The target is a Deinococcus uracil-DNA glycosylase-like domain-containing protein: METRALKSEAVRQARLGQVSAPHVEPLNRWVEEQSGEGRWLPYFDPADGGLSARVLLLLESPGPAVSRTRFASMDNPDGTAENLRCLLHLSGLRRADVALWNAVPWQMSEGGVVSPRPAQYAEAAPLTRQVLEQMPHLRVVVLVGRHAERAWPLVGSPLPTLACPHPSPQNFVSRREAAVRALGALVEARKMLSGQEKGATPLPEK

The starting nanobody, our first working design, is: QVQLVESGGGLVQAGGSLRLSCAASGSISSKPRRGWYRQAPGKQRELVAAIGAGGEKYYADSVKGRFTLSRDNAKNTVYLQMNSLKPEDTAVYYCNVFGRKIYWGQGTQVTVSS

In silico complex, binder last:
């Protein structure tokens, strides 16, 4: 399993060619429509499930690598993306089953701003609703980190949710149980996909 | 705001040549990252040639030695000289430019008859 693949310029350029692949094309057309010179959104990663995703992994906002890679991706060259990629593998979820997105989806690292302000969460909530509307197969949203948890009520979606500790290297070092609990959330999401085949009701939010 | 104008596509016999042009206008840097991509029917869009940060050039393996990317900074235009064309090169060719977001052209058809 390769991590940080988008560190390579050749890989970034090849992946950029894939933004129009059928499973991501409507999502990435939407991304282009929402983007302009004042504010832009990263692409959905063609390596993930796109329209077919059954699990949405929702983080807070794009990390600084996104300015170079242009993707919301577990292949970005940062520790959070690497940890999430590894946890997904260990959980048994396939990339084809997931999509990765952000509660405040526009690039924030330009100029040094790290966390979105409350007004930005409110401004971004309609964009998250539009993403959800394009993904009819979603069964569960995994809220990655406390900021994603706090943003979710603004979205107003009935989808079930699971809370997942943020997978930054800092959080995993400072909180012994965080990695185990993050893996547990992803394993629970995987189990909810099996219940769909039996007509099971959505699992309760944690 | 950025606009792209692509030109130079058309029909050509195998072994022939075409030169594609892509002029960019609007609020862009003087030496932006640029690229050419292509999409054949039923296939995904793929990289053909690009200029990355720092001016380095990249070519897909399938076109190395046959295609040459060049840039005229005064005109904000990139060119793709396509020599020794093969039927497999038949596609819609798209240029891009990196502004704040990535801008894509509408494409120009290249058809190589056998």
């Amino acid at each position: 399993m390769e991590t940080r693949a988008l560190k390579s310029e050749a890989v970034r350029q090849a992946r950029l060619g894939q933004v129009s692949a059928p499973h991501v094309e409507p999502l990435n057309r939407w991304v282009e429509e929402q983007s302009g010179e004042g504010r832009w959104l990263p692409y959905f990663d063609p390596a993930d499930g796109g329209l077919s995703a059954r699990v949405l992994l929702l983080l807070e906002s794009p990390g600084p690598a996104v300015s170079r890679t242009r993707f919301a991706s577990m292949d970005n060259p940062d520790g959070t993306a690497e940890n999430l990629r590894c946890l997904l593998h260990l959980s048994g979820l396939r990339r084809a089953d997931v999509a990765l997105w952000n509660a405040v989806p526009w690039q924030m690292s330009e100029g040094g701003v790290v966390s979105p302000r409350p007004a930005q969460y409110a401004e971004a909530a309609p964009l998250t609703r539009q993403v959800l509307e394009q993904m009819p197969h979603l069964r569960v949203v995994v809220l990655v980190g406390r900021h994603a948890e706090r943003a979710w009520p603004l979205v107003g979606s009935p989808l079930p949710t699971l809370a997942c500790p943020h997978p930054s290297p800092q959080n995993f070092v400072s909180r012994r149980e965080a990695a185990v609990r993050a893996l547990g959330a992803l394993v629970e999401a995987r189990k909810m996909l099996s219940g769909q085949e039996k007509g099971a009701t959505p699992l309760p939010e944690k | 705001q950025v606009q792209l104008v692509e030109s130079g596509g058309g029909l050509v016999q195998a072994g022939g040549s075409l030169r594609l042009s892509c002029a960019a206008s609007g609020s862009i840097s003087s030496k932006p990252r640029r690229g050419w991509y292509r999409q054949a029917p039923g296939k995904q869009r793929e990289l053909v040639a690009a200029i990355g940060a720092g001016g380095e050039k990249y070519y897909a393996d399938s076109v190395k030695g046959r295609f040459t990317l060049s840039r005229d900074n005064a005109k904000n235009t990139v060119y793709l000289q396509m020599n020794s064309l093969k039927p497999e090169d038949t596609a819609v060719y798209y240029c891009n430019v990196f502004g704040r977001k990535i801008y894509w052209g509408q494409g120009t058809q290249v058809t190589v008859s056998s």

The site spans a target helix bearing E9, R12, Q13 and L16, loop residues S35, E37, W40 and Y43, and nearby E32 and R70. Residues belong to the binder unless assigned to the target, and numbering is sequential along each chain. All structures and binding effects are computed estimates, untested by experiment.

## Mutant 1

Problem: How does G52->A + Y58->F + R100->K + Y103->F alter the interaction?

Solution: The predicted interaction is greatly diminished. F103 lacks the hydroxyl for Y103's hydrogen bond to target E37, but with four replacements and no reliable pose, the cause is uncertain.

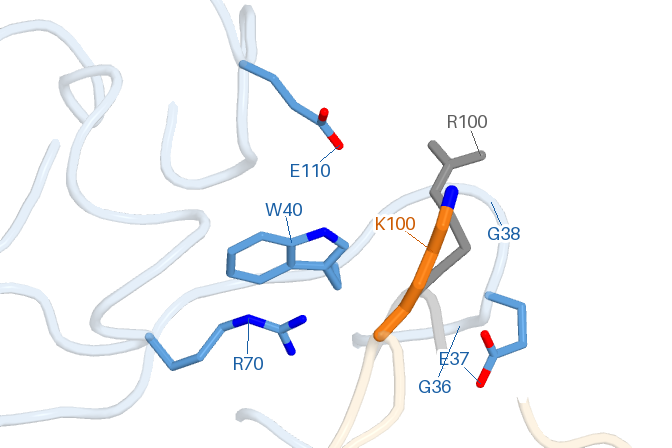
R100->K is shown near target E37, W40 and R70, with the old side chain gray, the new orange and target residues blue. Only one of the repeated predictions is pictured each time, with dashes for its possible hydrogen bonds; only those that persist from model to model count as bonds in the text.

## Mutant 2

Problem: Does K101->H + Y103->K do anything to binding?

Solution: Yes, it sharply weakens predicted binding. In CDR3, K101 originally hydrogen-bonds to the backbone of target E32 and S35, which the shorter histidine may not reach. The model cannot place this mutant confidently.

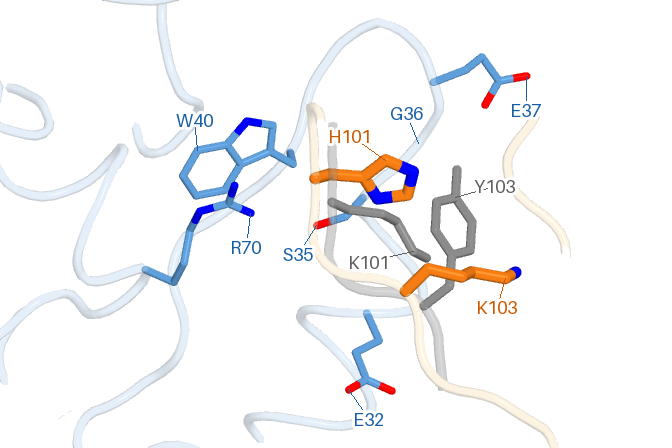
K101->H + Y103->K is shown with target E32, S35 and E37.

## Mutant 3

Problem: Does F98->Y + Y103->F raise, lower or preserve binding?

Solution: It lowers modelled binding greatly. One hydroxyl appears where F98 rests against target L16 and R70, and another disappears beside target E37. Either could matter, and no dependable pose separates them.

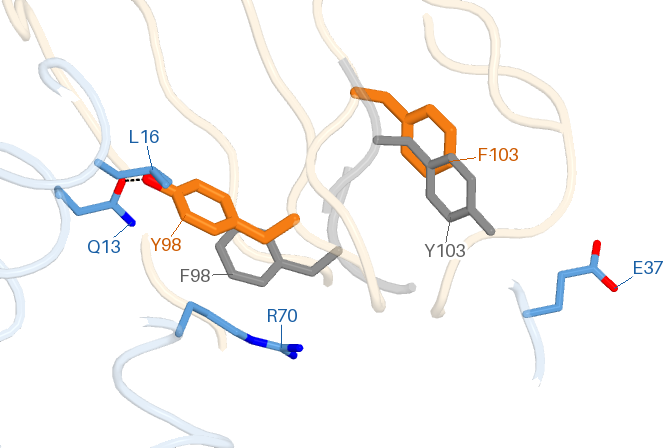
F98->Y + Y103->F is shown with target L16, E37 and R70.

## Mutant 4

Problem: Which way does binding move with A50->Y + N96->F + R100->V + Y103->N?

Solution: Far downward, in the prediction. A50 and N96 only graze target Q13 and L16, respectively. Large rings may not fit there, although the new contacts are unresolved.

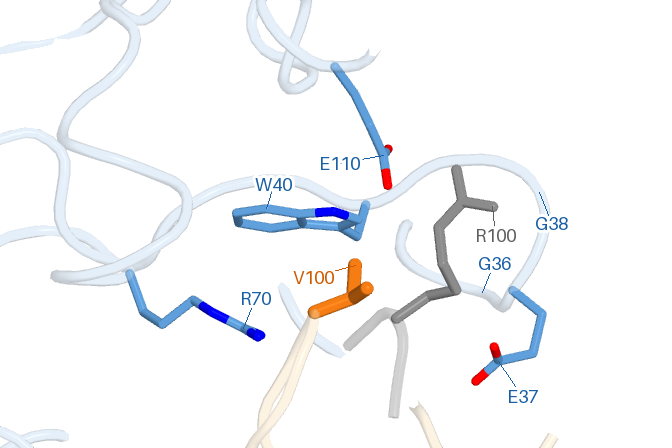
R100->V is overlaid on the earlier pose near target E37, W40 and R70.

## Mutant 5

Problem: How does R33->S + G99->D alter the interaction?

Solution: The computed interaction is much diminished, and the pose is uncertain. Serine cannot keep R33's salt bridge from CDR1 to target E9, and D99 may repel target E37.

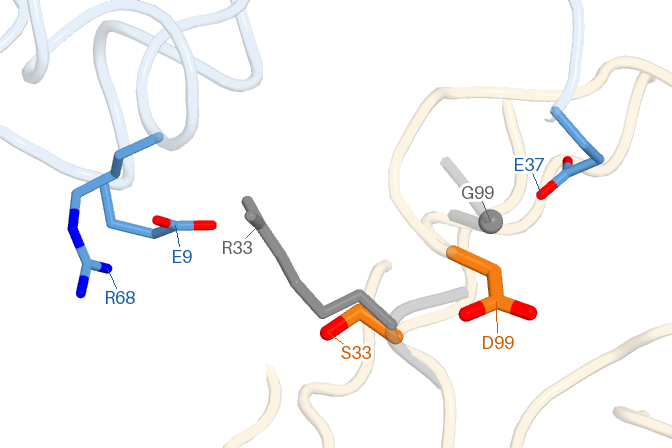
R33->S + G99->D is overlaid on the earlier pose near target E9, E37 and R68.

## Mutant 6

Problem: Does G99->Y + R100->Y affect binding at all?

Solution: Yes, it weakens predicted binding. R100's backbone hydrogen-bonds to target E37, W40 and R70. Two bulky rings might distort this stretch, but no trustworthy structure confirms it.

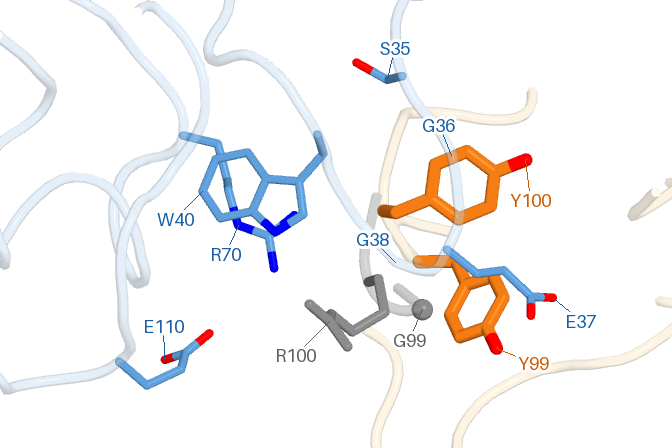
G99->Y + R100->Y is shown with target E37, W40 and R70.

## Mutant 7

Problem: Does G52->N + A53->G + R100->F + I102->V raise, lower or preserve binding?

Solution: It lowers expected binding steeply. Valine shortens the side chain lying against target L16 and R70, but without a settled pose, no single replacement can be blamed.

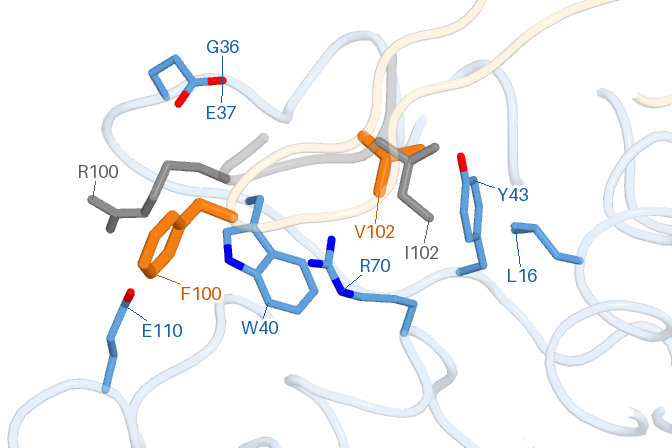
R100->F + I102->V is overlaid on the earlier pose near target L16, E37 and R70.

## Mutant 8

Problem: Which direction does binding move with R100->E?

Solution: Downward, by prediction. R100 lies against target E37, so a glutamate may be repelled. This is an inference, since the mutant's placement is unclear.

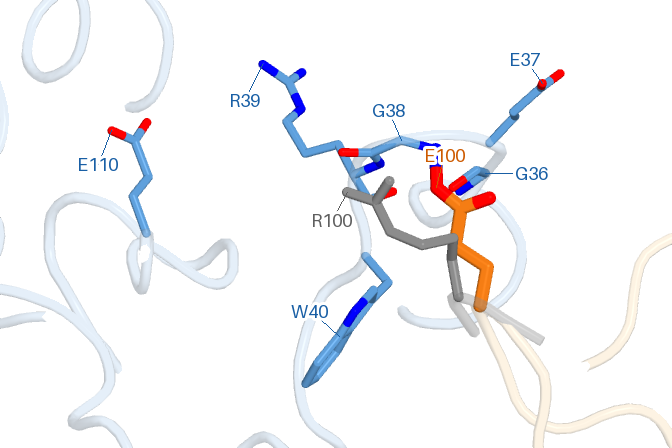
R100->E is shown with target E37, W40 and E110.

## Mutant 9

Problem: How does Y103->R alter the interaction?

Solution: The modelled interaction is greatly diminished, leaving no convincing pose. Y103 both touches and hydrogen-bonds to target E37, and an opposite charge is apparently no substitute for that polar aromatic side chain.

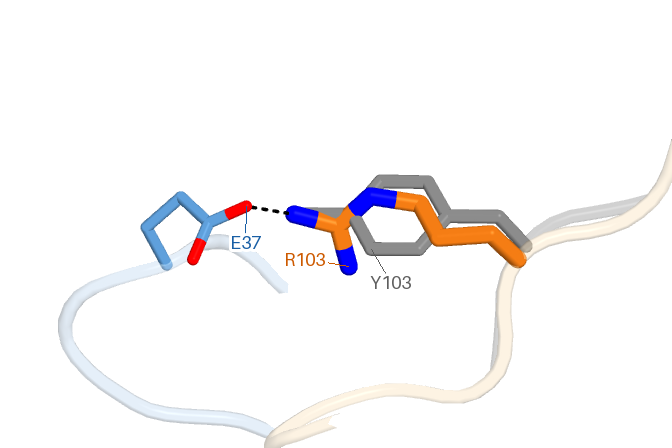
Y103->R is shown with target E37.

## Mutant 10

Problem: Does G52->T + F98->I + I102->L + Y103->T do anything to binding?

Solution: Yes, predicted binding is far weaker, so the starting sequence remains the working design. The replacements reshape side chains that meet target L16, R70 and E37, but the new arrangement is too uncertain to interpret.

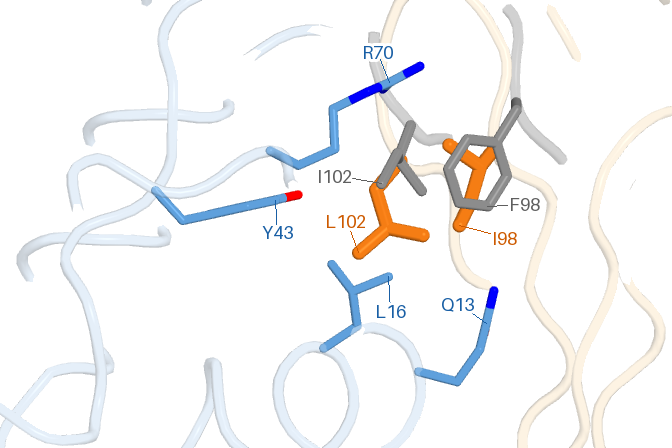
F98->I + I102->L is shown with target L16, Y43 and R70.

## Mutant 11

Problem: Does G52->R + F98->E raise, lower or preserve binding?

Solution: It raises predicted binding greatly and becomes the working design. In CDR2, G52 hardly reaches target E9, whereas R52 rests on it and hydrogen-bonds to target Q13. E98 keeps F98's contact with target L16, gives up target R70 and forms a salt bridge with target R12, despite sitting near the like-charged target E9.

Elsewhere, I102 gains contact with target Y43, and Y58 leaves target E9. Polar partners seem to suit this charged helix, though neither replacement is tested alone.

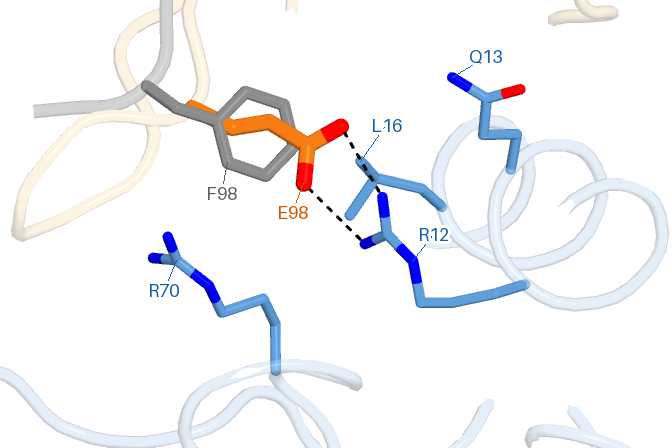
F98->E is shown with target R12, Q13, L16 and R70.

## Mutant 12

Problem: Which way does binding move with R33->K?

Solution: Upward in the model, so K33 joins the working design. Lysine keeps the salt bridge to target E9 and remains near target R12, but is no longer close to target R70, which plausibly eases repulsion. Framework R45 also trades packing against target G17 for a hydrogen bond to its backbone.

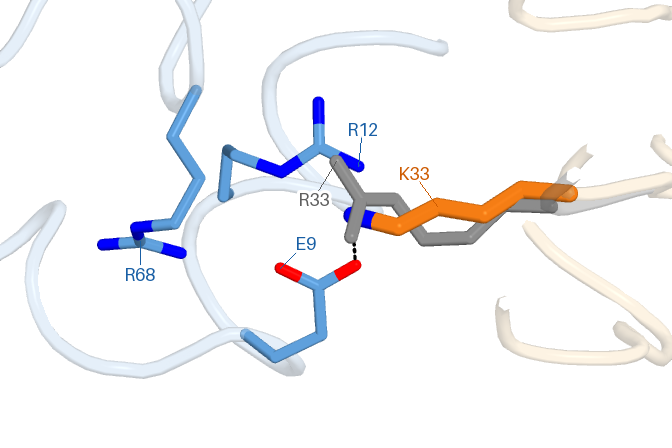
R33->K is shown with target E9, R12 and R68.

## Mutant 13

Problem: How does K101->R alter the interaction?

Solution: The predicted interaction is diminished. Arginine keeps the hydrogen bond to the backbone of target S35 but loses the one to target E32, along with contact to target G36. The charge is unchanged, so fit probably explains the loss.

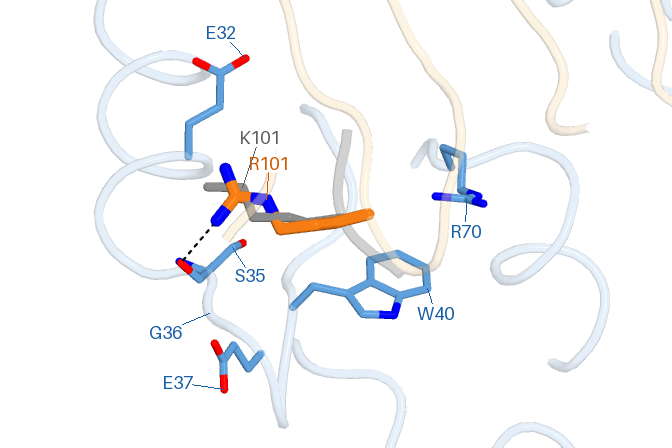
K101->R is shown with target E32, S35 and G36.

## Mutant 14

Problem: Does Y103->H affect binding at all?

Solution: Yes, it weakens computed binding. Histidine makes no lasting target contact, forfeiting tyrosine's hydrogen bond and packing with target E37. The smaller ring may fall short of that carboxylate.

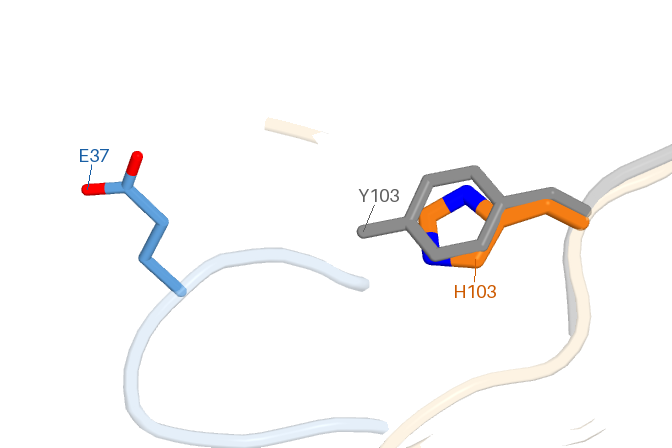
Y103->H is shown with target E37.

## Mutant 15

Problem: Does R52->K + K101->H + I102->R + Y103->P raise, lower or preserve binding?

Solution: It lowers predicted binding severely, with no reliable pose. Arginine puts a charge where I102 nestles against target L16, Y43 and R70, and proline cannot donate a hydrogen bond to target E37. Both may contribute.

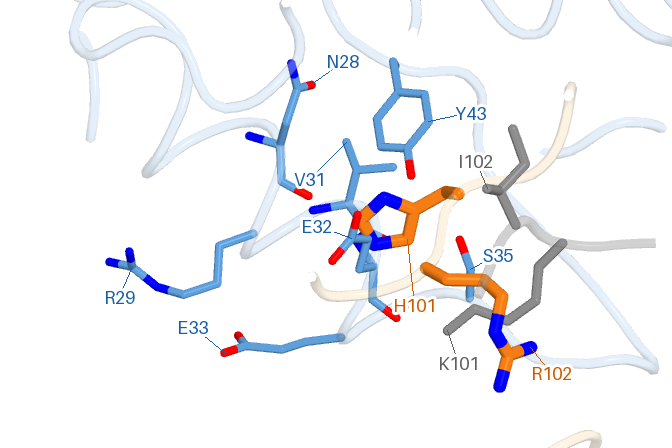
K101->H + I102->R is overlaid on the earlier pose near target E32, S35 and Y43.

## Mutant 16

Problem: Which direction does binding move with I102->V + Y103->Q?

Solution: Downward, as modelled. V102 still touches target Y43 and R70 but loses target L16, while Q103 merely brushes target E37. A new salt bridge from E98 to target R70 apparently cannot compensate.

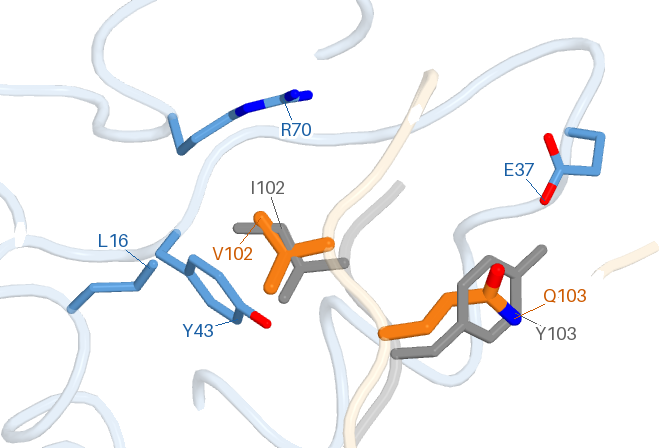
I102->V + Y103->Q is shown with target L16, E37, Y43 and R70.

## Mutant 17

Problem: How does R52->K + E98->R alter the interaction?

Solution: The expected interaction is greatly diminished, and mutant 12 remains the working design. K52 keeps contact with target E9, but R98 turns the salt bridge with target R12 into a meeting of positive charges and loses target L16. That reversal is the likelier cause, though it is not isolated.

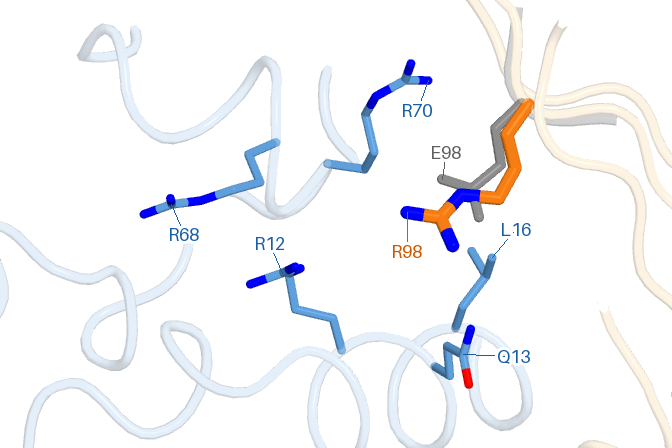
E98->R is shown with target R12, L16 and R70.

## Mutant 18

Problem: Does Y58->H + R100->G + K101->R + Y103->W do anything to binding?

Solution: Yes, it strengthens predicted binding, and all four replacements are kept. G100 retains the backbone hydrogen bonds to target W40 and R70 and trades packing against target E37 for another such bond. R101 bonds to the backbone of target E32 and, through its own backbone, to target G36, while dropping the bond to target S35. W103 preserves the hydrogen bond to target E37, and H58 only skims target Q13.

K101->R alone lowers predicted binding, so context seems to matter. Glycine's flexibility may let the loop settle differently, but the credit belongs to the set.

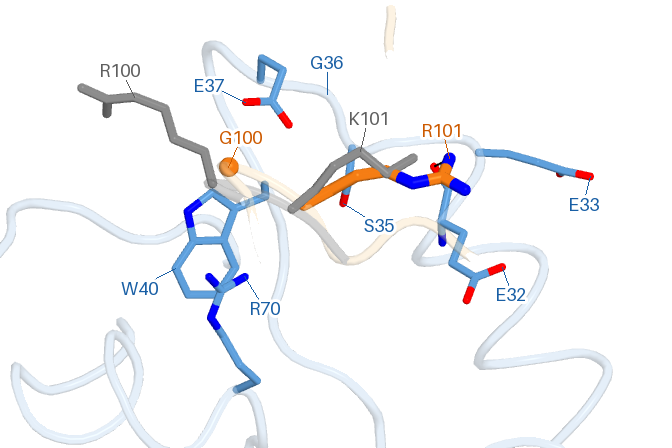
R100->G + K101->R is shown with target E32, G36, E37, W40 and R70.

## What the target wants

The best design is mutant 18, predicted to bind far better than the start, with a confidently modelled interface. It carries R33->K + G52->R + Y58->H + F98->E + R100->G + K101->R + Y103->W: QVQLVESGGGLVQAGGSLRLSCAASGSISSKPKRGWYRQAPGKQRELVAAIRAGGEKHYADSVKGRFTLSRDNAKNTVYLQMNSLKPEDTAVYYCNVEGGRIWWGQGTQVTVSS

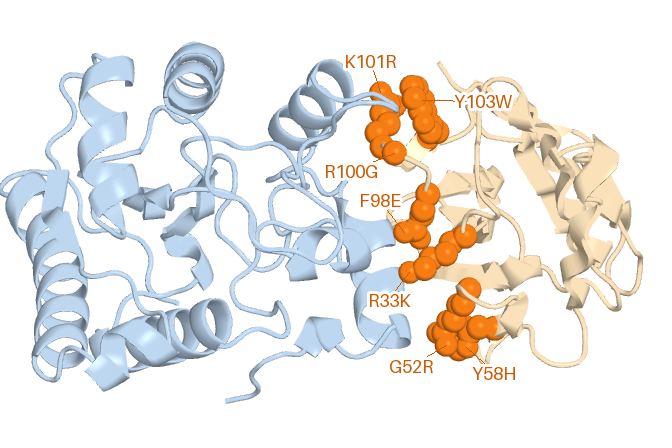
The final complex shows the target in pale blue and the binder in pale orange, with side chains changed from the start as orange spheres.

Along the helix, the predictions favor matched polar partners: lysine at binder position 33 for target E9, arginine at 52 for target E9 and Q13, and glutamate at 98 for target R12. Isoleucine at 102 covers target L16, alongside the unvaried framework residues Y37 and W104.

Along the target loop, they favor backbone hydrogen bonds from binder positions 100 and 101, a long basic side chain at 101, and a large aromatic hydrogen-bond donor, tyrosine or tryptophan, at 103 for target E37. Arginine at 101 is favored only with its accompanying replacements.

They disfavor glutamate at 100 and arginine or histidine at 103. Combined replacements also suggest avoiding a positive charge at 98 and a shortened or charged side chain at 102.